The most distinctive residue of this site is a serine: in the Asp-Ser-Leu motif of acyl carrier protein (ACP), it carries the phosphopantetheine arm that holds the growing acyl chain. The target here is an ACP from Eubacteriales, and the binder is a nanobody.

Target, ACP: MTFEKVAQILADYKDMDASEIKLESTFADLGLDSLDTVEIIMNLEDEFGISIEMSEDLKTVADVVALIDEAK
Starting nanobody: QVQLQESGGGLVQPGGSLRLSCAASGSSGILDVMGWYRQDPGKGRELVALINIRGGKLYAGSVKGRFTISRDNAKNTVYLEMSSLKPEDTAVYYCNALRRTYYGEEEDFWGQGTQVTVSS

Structure prediction before any mutation:
């Protein structure tokens, strides 16, 4: 499942429990700044073998999951 | 105080190649992410490519397969090899760098830009 893989990648990056991450979580809620976001997008591209177009519209975990599912 | 100096821009014909360089000075610290953005007049800056200190790379879809980003960590320098250039690649290219401070805050730095023009 896309969400579960994304949540695990975020949890590993922040050294937190994946159960704390929800679809509605914003990157700000998770304490992620611009540098964090770049690193996470690079990790997600590697994991899913896709290209992810960064934009200011990517604010929540759900936004990222939707973008990944569309790129498959 | 980190300063970014771009070089390598210019005029080239469609299908041509250019190599951009950006050297960072004024800091002994590591720049966690370096890369390139570009801007057409009247539009916002568009991501072109980013590279982290471990060699992880991220490209805009419009340049993937044509542009290659690399970095020399010893020189705090990032490079952009541009090939198969198209008129739509015409823009001012800005070097960008990001780092995490000791206090956990991010800092970002920008160069002054270098013009790339692709025209027959």
């Amino acid at each position: 499942m896309t969400f579960e893989k994304v949540a695990q990648i975020l949890a590993d990056y922040k050294d937190m429990d994946a159960s704390e991450i929800k679809l509605e979580s914003t990157f700000a809620d998770l304490g992620l700044d611009s540098l964090d976001t770049v690193e996470i997008i690079m990790n997600l591209e590697d994991e899913f073998g896709i290209s992810i177009e960064m934009s200011e519209d990517l604010k929540t975990v759900a936004d990222v999951v939707a973008l990944i599912d569309e790129a498959k | 105080q980190v300063q970014l100096q771009e070089s390598g821009g210019g005029l080239v014909q469609p299908g041509g190649s250019l190599r951009l360089s950006c050297a960072a000075s004024g800091s002994s610290g590591i720049l966690d992410v370096m890369g390139w953005y570009r801007q057409d007049p009247g539009k916002g800056r568009e991501l072109v490519a980013l590279i982290n200190i471990r060699g992880g790379k991220l490209y805009a879809g419009s340049v993937k397969g044509r542009f290659t980003i690399s970095r020399d960590n010893a020189k705090n320098t990032v490079y952009l090899e541009m090939s198969s250039l198209k008129p739509e690649d015409t823009a001012v290219y800005y070097c960008n760098a990001l780092r995490r401070t000791y206090y956990g805050e991010e800092e970002d730095f920008w160069g002054q830009g270098t013009q790339v023009t692709v025209s027959s």

Both chains are numbered sequentially as shown, so the nanobody positions do not follow an antibody scheme. The serine is target Ser34, at the start of a helix that mixes acidic residues (Asp36, Glu39, Glu45, Asp46) with greasy ones (Leu35, Val38, Ile41, Met42). A loop, Ser51 to Met54, borders the site. In the starting model, binder Leu98 and Arg100 of CDR3 meet Leu35, with Arg100 also pairing with Asp33 and Asp36. Binder Asn52 and Arg54 of CDR2 reach Glu39, and Leu58 covers Ile41, Met42 and Met54.

No assay stands behind what follows: structures and outcomes alike are computed, and the model's own rating of the interface decides each label. Whether any of these designs binds is unknown. Each variant is compared with the current lead, the best design so far.

The first variant is p.Asn52His/p.Lys57Trp, two mutations in CDR2. It is predicted to destabilize the complex. His52 keeps the hydrogen bond to target Glu39 and the packing on Glu39 and Met42, and Trp57 stays as peripheral to Met42 and Glu45 as Lys57 was. What disappears is the neighboring salt bridge from binder Arg54 to Glu39, a loss of charge pairing that may contribute. The starting design remains the lead.

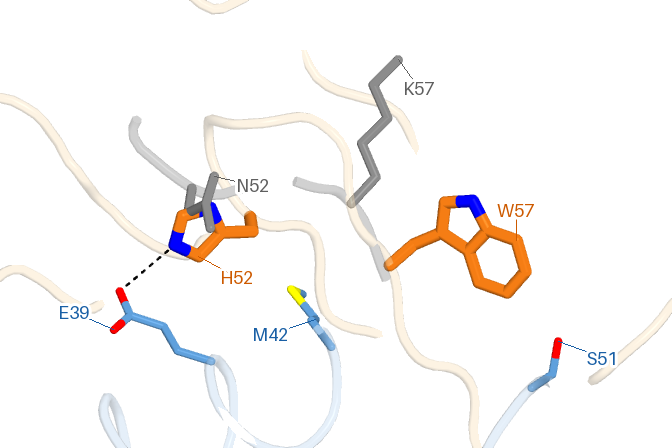
p.Asn52His/p.Lys57Trp near target Glu39, Met42 and Ser51, with the old side chains in gray, the new ones in orange and the target in blue. Throughout, dashed lines are the polar contacts of just the one model drawn; the text goes by what most predictions agree on, which may be fewer bonds.

Three CDR3 mutations make up p.Leu98Phe/p.Tyr103Asp/p.Glu105Asp. The combination is disfavored by the calculation. Leu98 packs on target Leu35, whereas Phe98 only grazes Leu35 and Ser34. Positions 103 and 105 have no steady target contact before or after. The weaker hydrophobic contact at 98 is the likeliest reason, and the lead is unchanged.

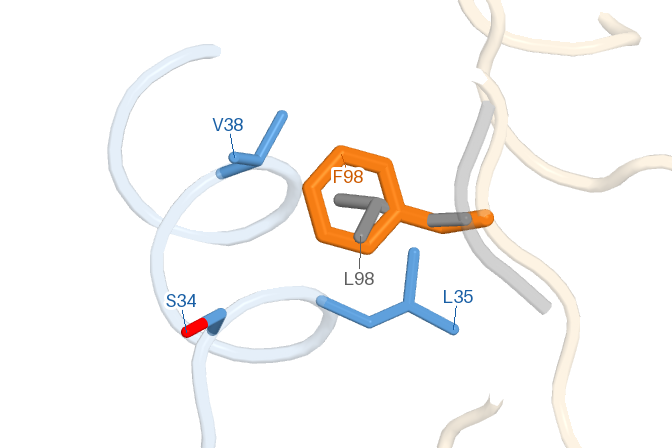
p.Leu98Phe beside target Ser34, Leu35 and Val38.

In p.Leu58Met/p.Leu98Ala/p.Arg99Gln, one mutation lies in CDR2 and two in CDR3. Predicted affinity is lower. Leu58 packs on target Ile41, Met42 and Met54, Leu98 packs on Leu35, and Arg99 lies at the edge of Leu35. The model gives no trustworthy placement for the variant, so the new contacts cannot be read. Alanine is much smaller than leucine, which probably costs hydrophobic contact at 98, but the three effects are not separated. The lead stays.

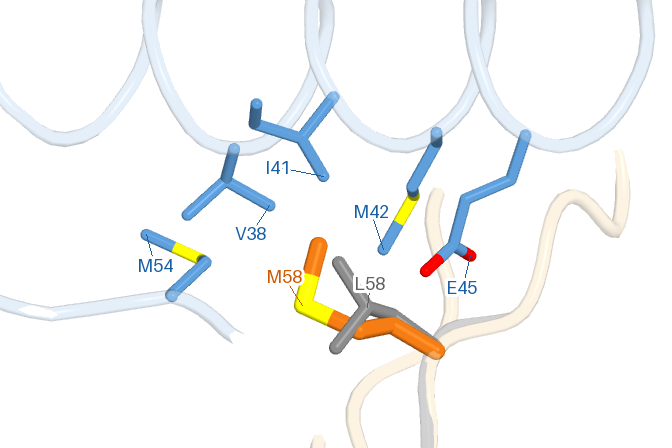
p.Leu58Met near target Val38, Ile41, Met42, Glu45 and Met54.

The variant p.Asn52Arg/p.Leu98His changes one residue in CDR2 and one in CDR3. It is predicted to be strongly damaging. The lead's Asn52 hydrogen-bonds to target Glu39 and packs on Glu39 and Met42, while Leu98 covers Leu35; the variant has no reliable pose to set against this. An arginine near Glu39 is reasonable on charge alone, so the polar histidine facing greasy Leu35 may be part of the problem. The pair is not carried forward.

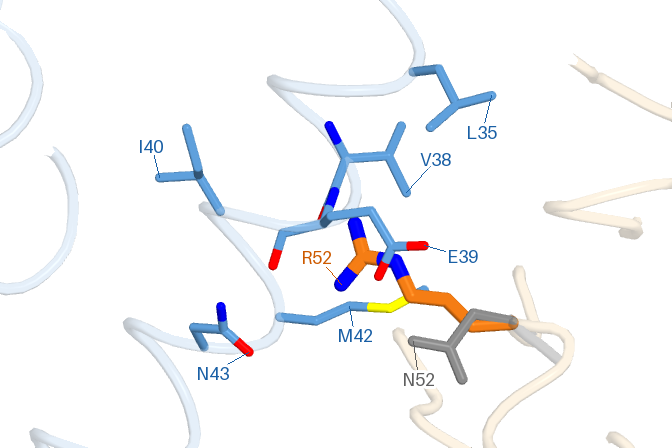
p.Asn52Arg, laid onto the earlier design's pose, near target Leu35, Val38, Glu39, Ile40, Met42 and Asn43.

With p.Gly56Lys/p.Leu58Tyr, both mutations fall in CDR2. The calculation favors this variant, which becomes the current lead. Gly56 merely brushes target Met42; Lys56 packs on Met42 and Asp46 and forms a salt bridge with Asp46. Tyr58 keeps the leucine's packing on Ile41, Met42 and Met54, adds Glu45, and hydrogen-bonds to the backbone of Ile52 and Met54. The gain plausibly comes from joining polar contacts to hydrophobic ones, though the two mutations are not tested apart.

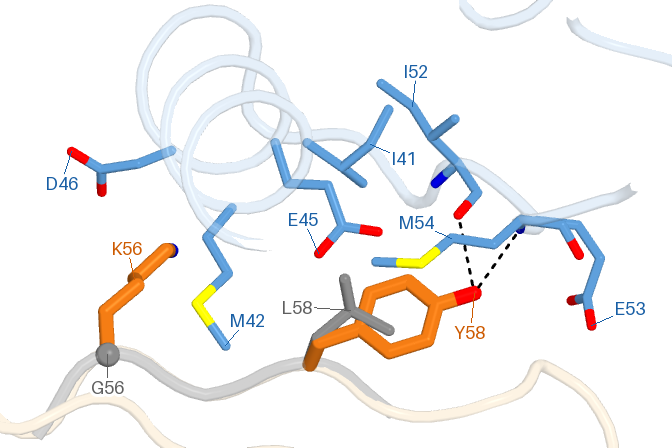
p.Gly56Lys/p.Leu58Tyr near target Ile41, Met42, Glu45, Asp46, Ile52, Glu53 and Met54.

The variant p.Lys56Thr/p.Tyr58Leu/p.Glu106Gln touches CDR2 twice and CDR3 once. It is predicted to be deleterious. Thr56 still packs on target Met42 but loses Asp46 and its salt bridge. Leu58 keeps the greasy contacts without the hydrogen bonds to the loop. Gln106 keeps Glu106's hydrogen bonds to the backbone of Ser34 and Leu35, and no longer sets a negative charge near Asp33. The polar contacts lost in CDR2 probably outweigh that relief, and the lead holds.

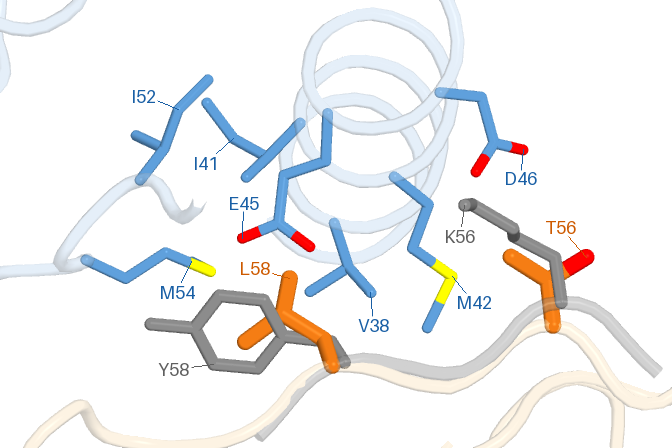
p.Lys56Thr/p.Tyr58Leu near target Val38, Ile41, Met42, Glu45, Asp46, Ile52 and Met54.

Two methionines enter in p.Val33Met/p.Leu98Met, one in CDR1 and one in CDR3. The variant is predicted to be beneficial and is the new current lead. Val33 reaches only target Val38, while Met33 packs on Leu35, Val38, Glu39 and Met42. Met98 keeps the packing on Leu35, and the unchanged Glu106 now packs there too. The longer side chain at 33 likely helps by covering more of the helix, but the share owed to each methionine is unknown.

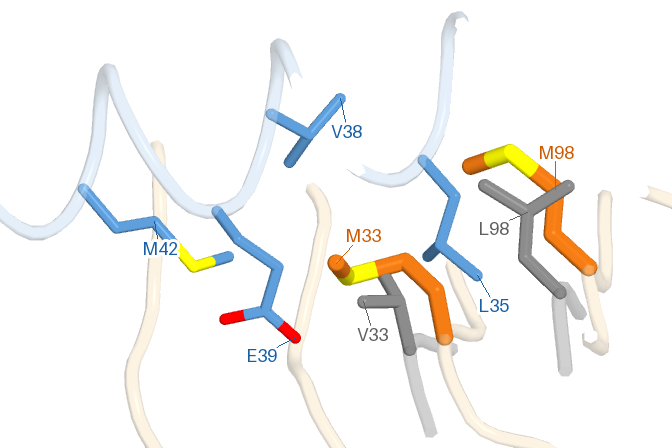
p.Val33Met/p.Leu98Met near target Leu35, Val38, Glu39 and Met42.

Next is p.Leu50Val/p.Tyr58Ile/p.Glu106Lys, with two mutations in CDR2 and one in CDR3. The computed result is a large loss of affinity. Val50 packs on target Val38 and also Met42, Ile58 keeps Tyr58's packing but not its hydrogen bonds, and Lys106 makes salt bridges with Asp33 and Asp36. The whole pose shifts: Lys56 gains Glu45, but Asp32 and Met33 leave Leu35, Asn52 loses its hydrogen bond to Glu39, and binder Glu46 comes near target Glu56. The new charge pairs apparently do not repay those losses. The lead is kept.

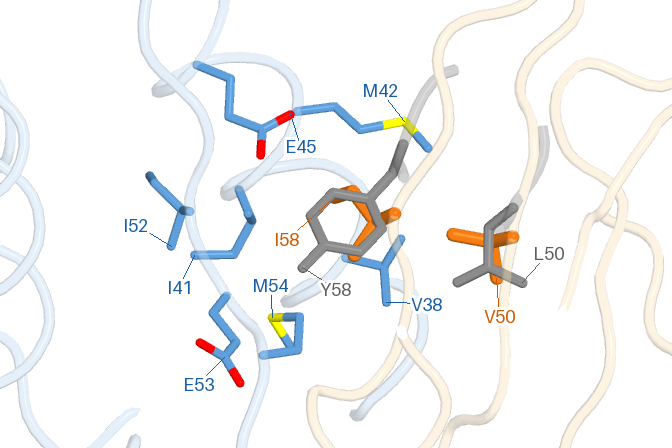
p.Leu50Val/p.Tyr58Ile near target Val38, Ile41, Met42, Glu45, Ile52, Glu53 and Met54.

The variant p.Met33Leu/p.Tyr58Arg pairs a CDR1 mutation with one in CDR2. It is predicted to destabilize the complex severely. In the lead, Met33 spans target Leu35, Val38, Glu39 and Met42, and Tyr58 joins Ile41, Met42, Glu45 and Met54 to the loop backbone. No dependable pose emerges for the variant. A charged arginine is a poor replacement for an aromatic ring among greasy residues, which may matter here, but leucine's part is unresolved. The lead does not change.

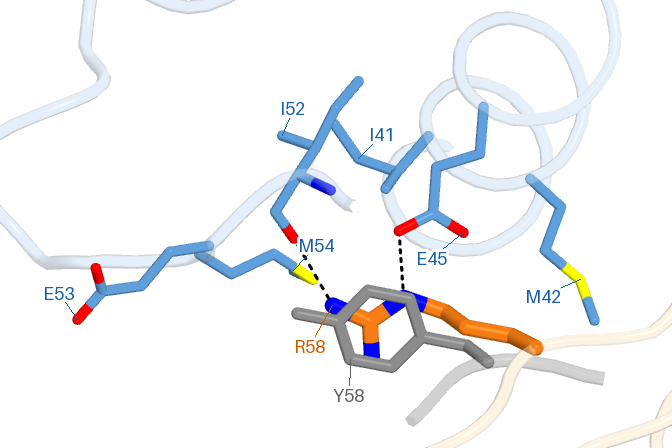
p.Tyr58Arg near target Ile41, Met42, Glu45, Ile52, Glu53 and Met54.

In p.Asn52Val/p.Arg99Lys, the mutations sit in CDR2 and CDR3. The calculation strongly disfavors them. Asn52 hydrogen-bonds to target Glu39 and packs on Glu39 and Met42; Arg99 just skims Leu35, and lysine keeps its charge. The model does not settle on a pose. Valine's side chain cannot hydrogen-bond to Glu39, a probable cost, and the lead stands.

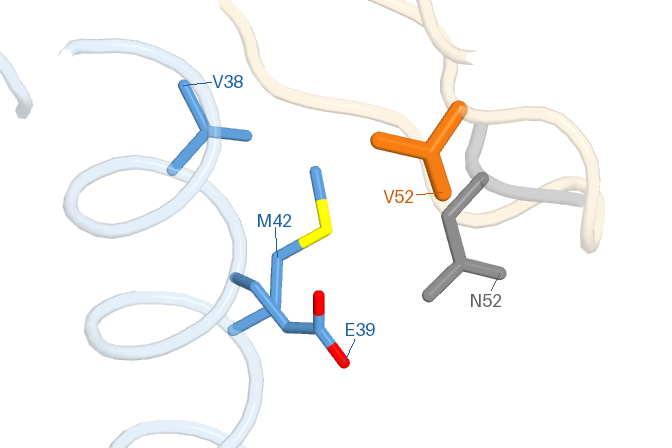
p.Asn52Val near target Val38, Glu39 and Met42.

Arginine returns at position 58 in p.Tyr58Arg/p.Glu106Thr, this time with a CDR3 mutation. Predicted affinity is far lower. Arg58 gains a salt bridge with target Glu45 and keeps a hydrogen bond to the Ile52 backbone, but loses the one to Met54. Thr106 hydrogen-bonds to Asp33 and packs on Leu35, without Glu106's bonds to the backbone of Ser34 and Leu35. Framework Leu47 also loses Met54. One salt bridge seems too little to replace the tyrosine's mixed contacts, and the lead is retained.

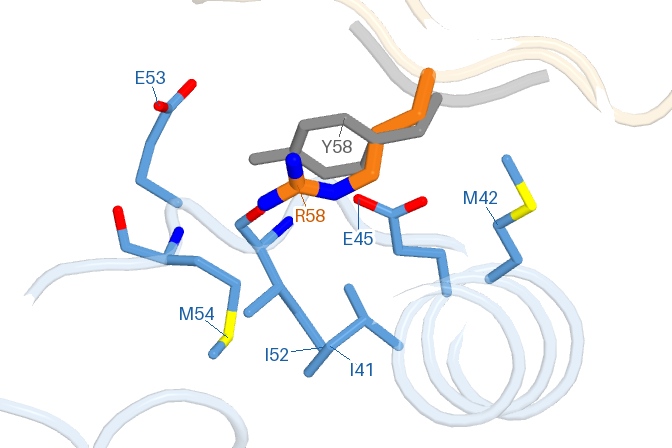
p.Tyr58Arg, from the variant with p.Glu106Thr, near target Ile41, Met42, Glu45, Ile52, Glu53 and Met54.

The variant p.Tyr58Phe/p.Glu106Thr repeats the CDR3 mutation with a different CDR2 partner. It is predicted to be neutral, so the lead remains in place. Phe58 keeps all of Tyr58's packing on target Ile41, Met42, Glu45 and Met54 but loses both backbone hydrogen bonds; Thr106 and Leu47 behave as in the previous variant. Since only residue 58 differs between the two, the comparison isolates it: with Thr106 present, phenylalanine is clearly preferred to arginine, probably because an aromatic, uncharged side chain suits this greasy patch.

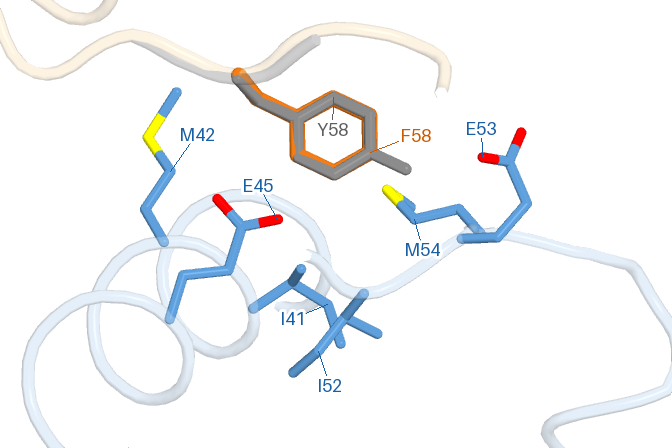
p.Tyr58Phe near target Ile41, Met42, Glu45, Ile52, Glu53 and Met54.

The variant p.Leu50Ser/p.Lys56Asp/p.Arg100Tyr combines two CDR2 mutations with one in CDR3. It is predicted to be highly deleterious. In the lead, Leu50 packs on target Val38, Lys56 bonds to Asn43 and Asp46, and Arg100 pairs with Asp33 and Asp36. No credible pose is found for the variant. Two positive charges facing acidic residues are removed, one of them replaced by a negative charge, which likely hurts. The lead carries on.

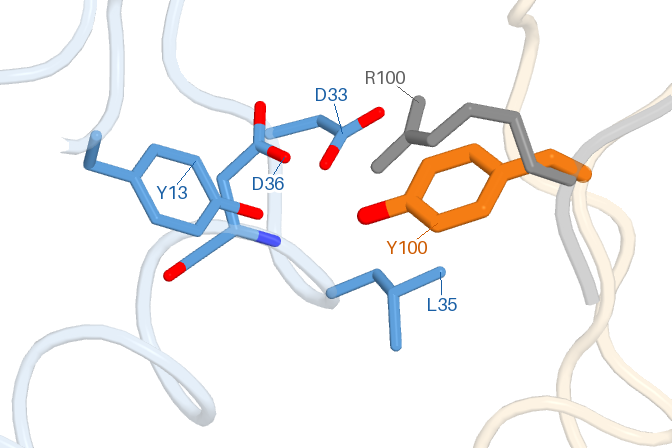
p.Arg100Tyr, laid onto the earlier design's pose, near target Tyr13, Asp33, Leu35 and Asp36.

Three CDR2 mutations form p.Leu50Tyr/p.Arg54Asp/p.Lys57Arg. The variant is predicted to be advantageous and becomes the current lead. Tyr50 packs on target Val38 as Leu50 did. Position 54 has no steady contact before or after, since Arg54 had already let go of Glu39 in this lead, and Arg57 stays at the fringe of Met42 and Glu45. Elsewhere, Met98 adds packing on Ser34. These small differences do not really explain the gain, and no single mutation can claim it.

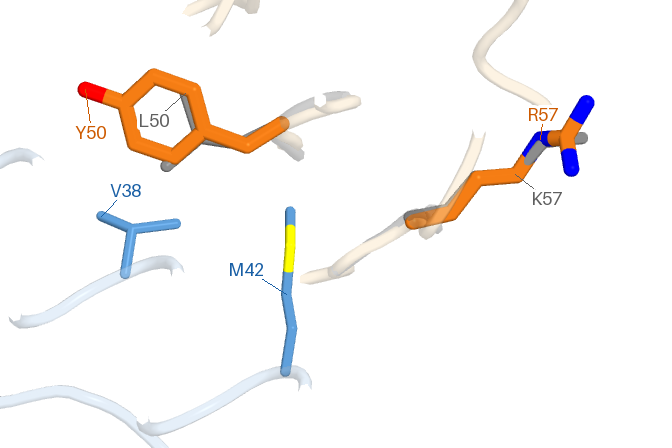
p.Leu50Tyr/p.Lys57Arg near target Val38 and Met42.

The variant p.Met33Tyr/p.Tyr58Asn changes CDR1 and CDR2 together. The predicted effect is strongly destabilizing. Met33 packs on target Val38, Glu39 and Met42, and Tyr58 provides its usual packing and loop hydrogen bonds; the variant yields no pose firm enough to compare. Asparagine is small and polar, so it probably cannot cover the greasy surface that Tyr58 does. The lead is unaltered.

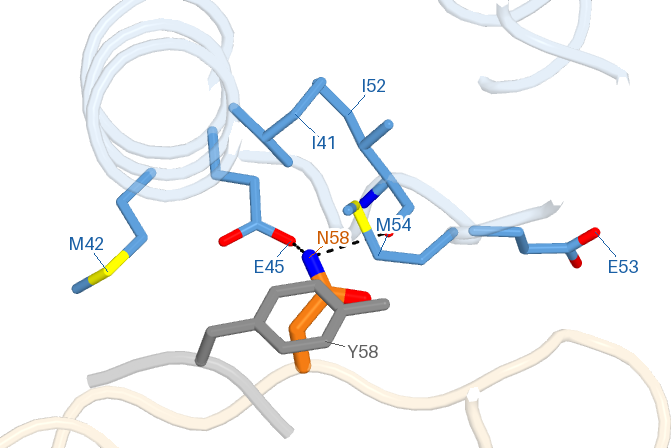
p.Tyr58Asn near target Ile41, Met42, Glu45, Ile52, Glu53 and Met54.

In p.Ile51Leu/p.Tyr58Phe, both mutations are in CDR2. The pair is predicted to be severely damaging, and the lead is not replaced. Ile51 only brushes target Met42, and the model offers no confident arrangement for the variant. Phenylalanine at 58 was neutral alongside Thr106 in an earlier lead, so the fault may lie with leucine at 51 or with the changed background; the contacts do not say which.

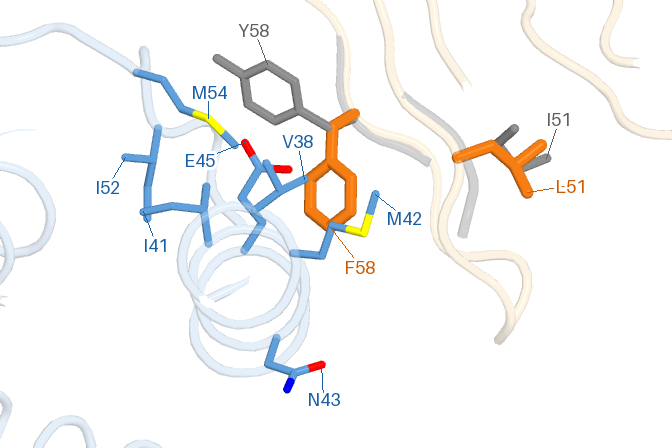
p.Ile51Leu/p.Tyr58Phe, laid onto the earlier design's pose, near target Val38, Ile41, Met42, Asn43, Glu45, Ile52 and Met54.

The overall best is therefore the variant that brought in Tyr50, Asp54 and Arg57, on top of Met33, Lys56, Tyr58 and Met98. It is predicted to be far better than the starting design, with a confidently modelled interface.

Final nanobody: QVQLQESGGGLVQPGGSLRLSCAASGSSGILDMMGWYRQDPGKGRELVAYINIDGKRYYAGSVKGRFTISRDNAKNTVYLEMSSLKPEDTAVYYCNAMRRTYYGEEEDFWGQGTQVTVSS

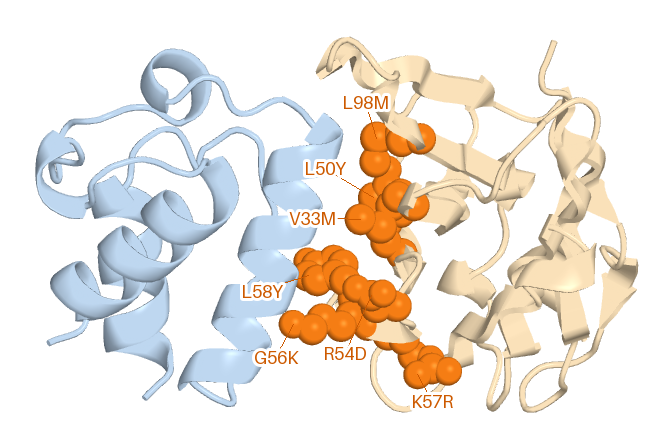
The whole final complex, with the target in pale blue, the nanobody in pale orange and the side chains that differ from the start as orange spheres.

What this target wants, as far as the predictions go, is a greasy core with matched charges around it. Position 58 carries the clearest lesson: they favor an aromatic side chain over Ile41, Met42 and Met54, with tyrosine also bonding to the loop backbone. Arginine is the choice to avoid there, even though it can pair with Glu45. Positions 33 and 98 appear to suit methionine, facing Val38 and Met42 from one side and Leu35 from the other; phenylalanine, alanine and histidine at 98 all occur in losing combinations.

Near the acidic residues, the predictions favor positive charge: lysine at 56 for Asp46 and arginine at 100 for Asp33 and Asp36. Asparagine at 52, bonded to Glu39, is best left alone, since histidine, arginine and valine each appear only in weaker variants. Tyrosine at 50 is compatible with the best design, but its own contribution is unproven. Glu106 is less clear-cut: it bonds to the backbone of Ser34 and Leu35 yet sits near Asp33, and threonine is tolerated there beside Phe58. Most of these mutations were tested together, so apart from the preference for phenylalanine over arginine at 58, each lesson is a lead to test singly.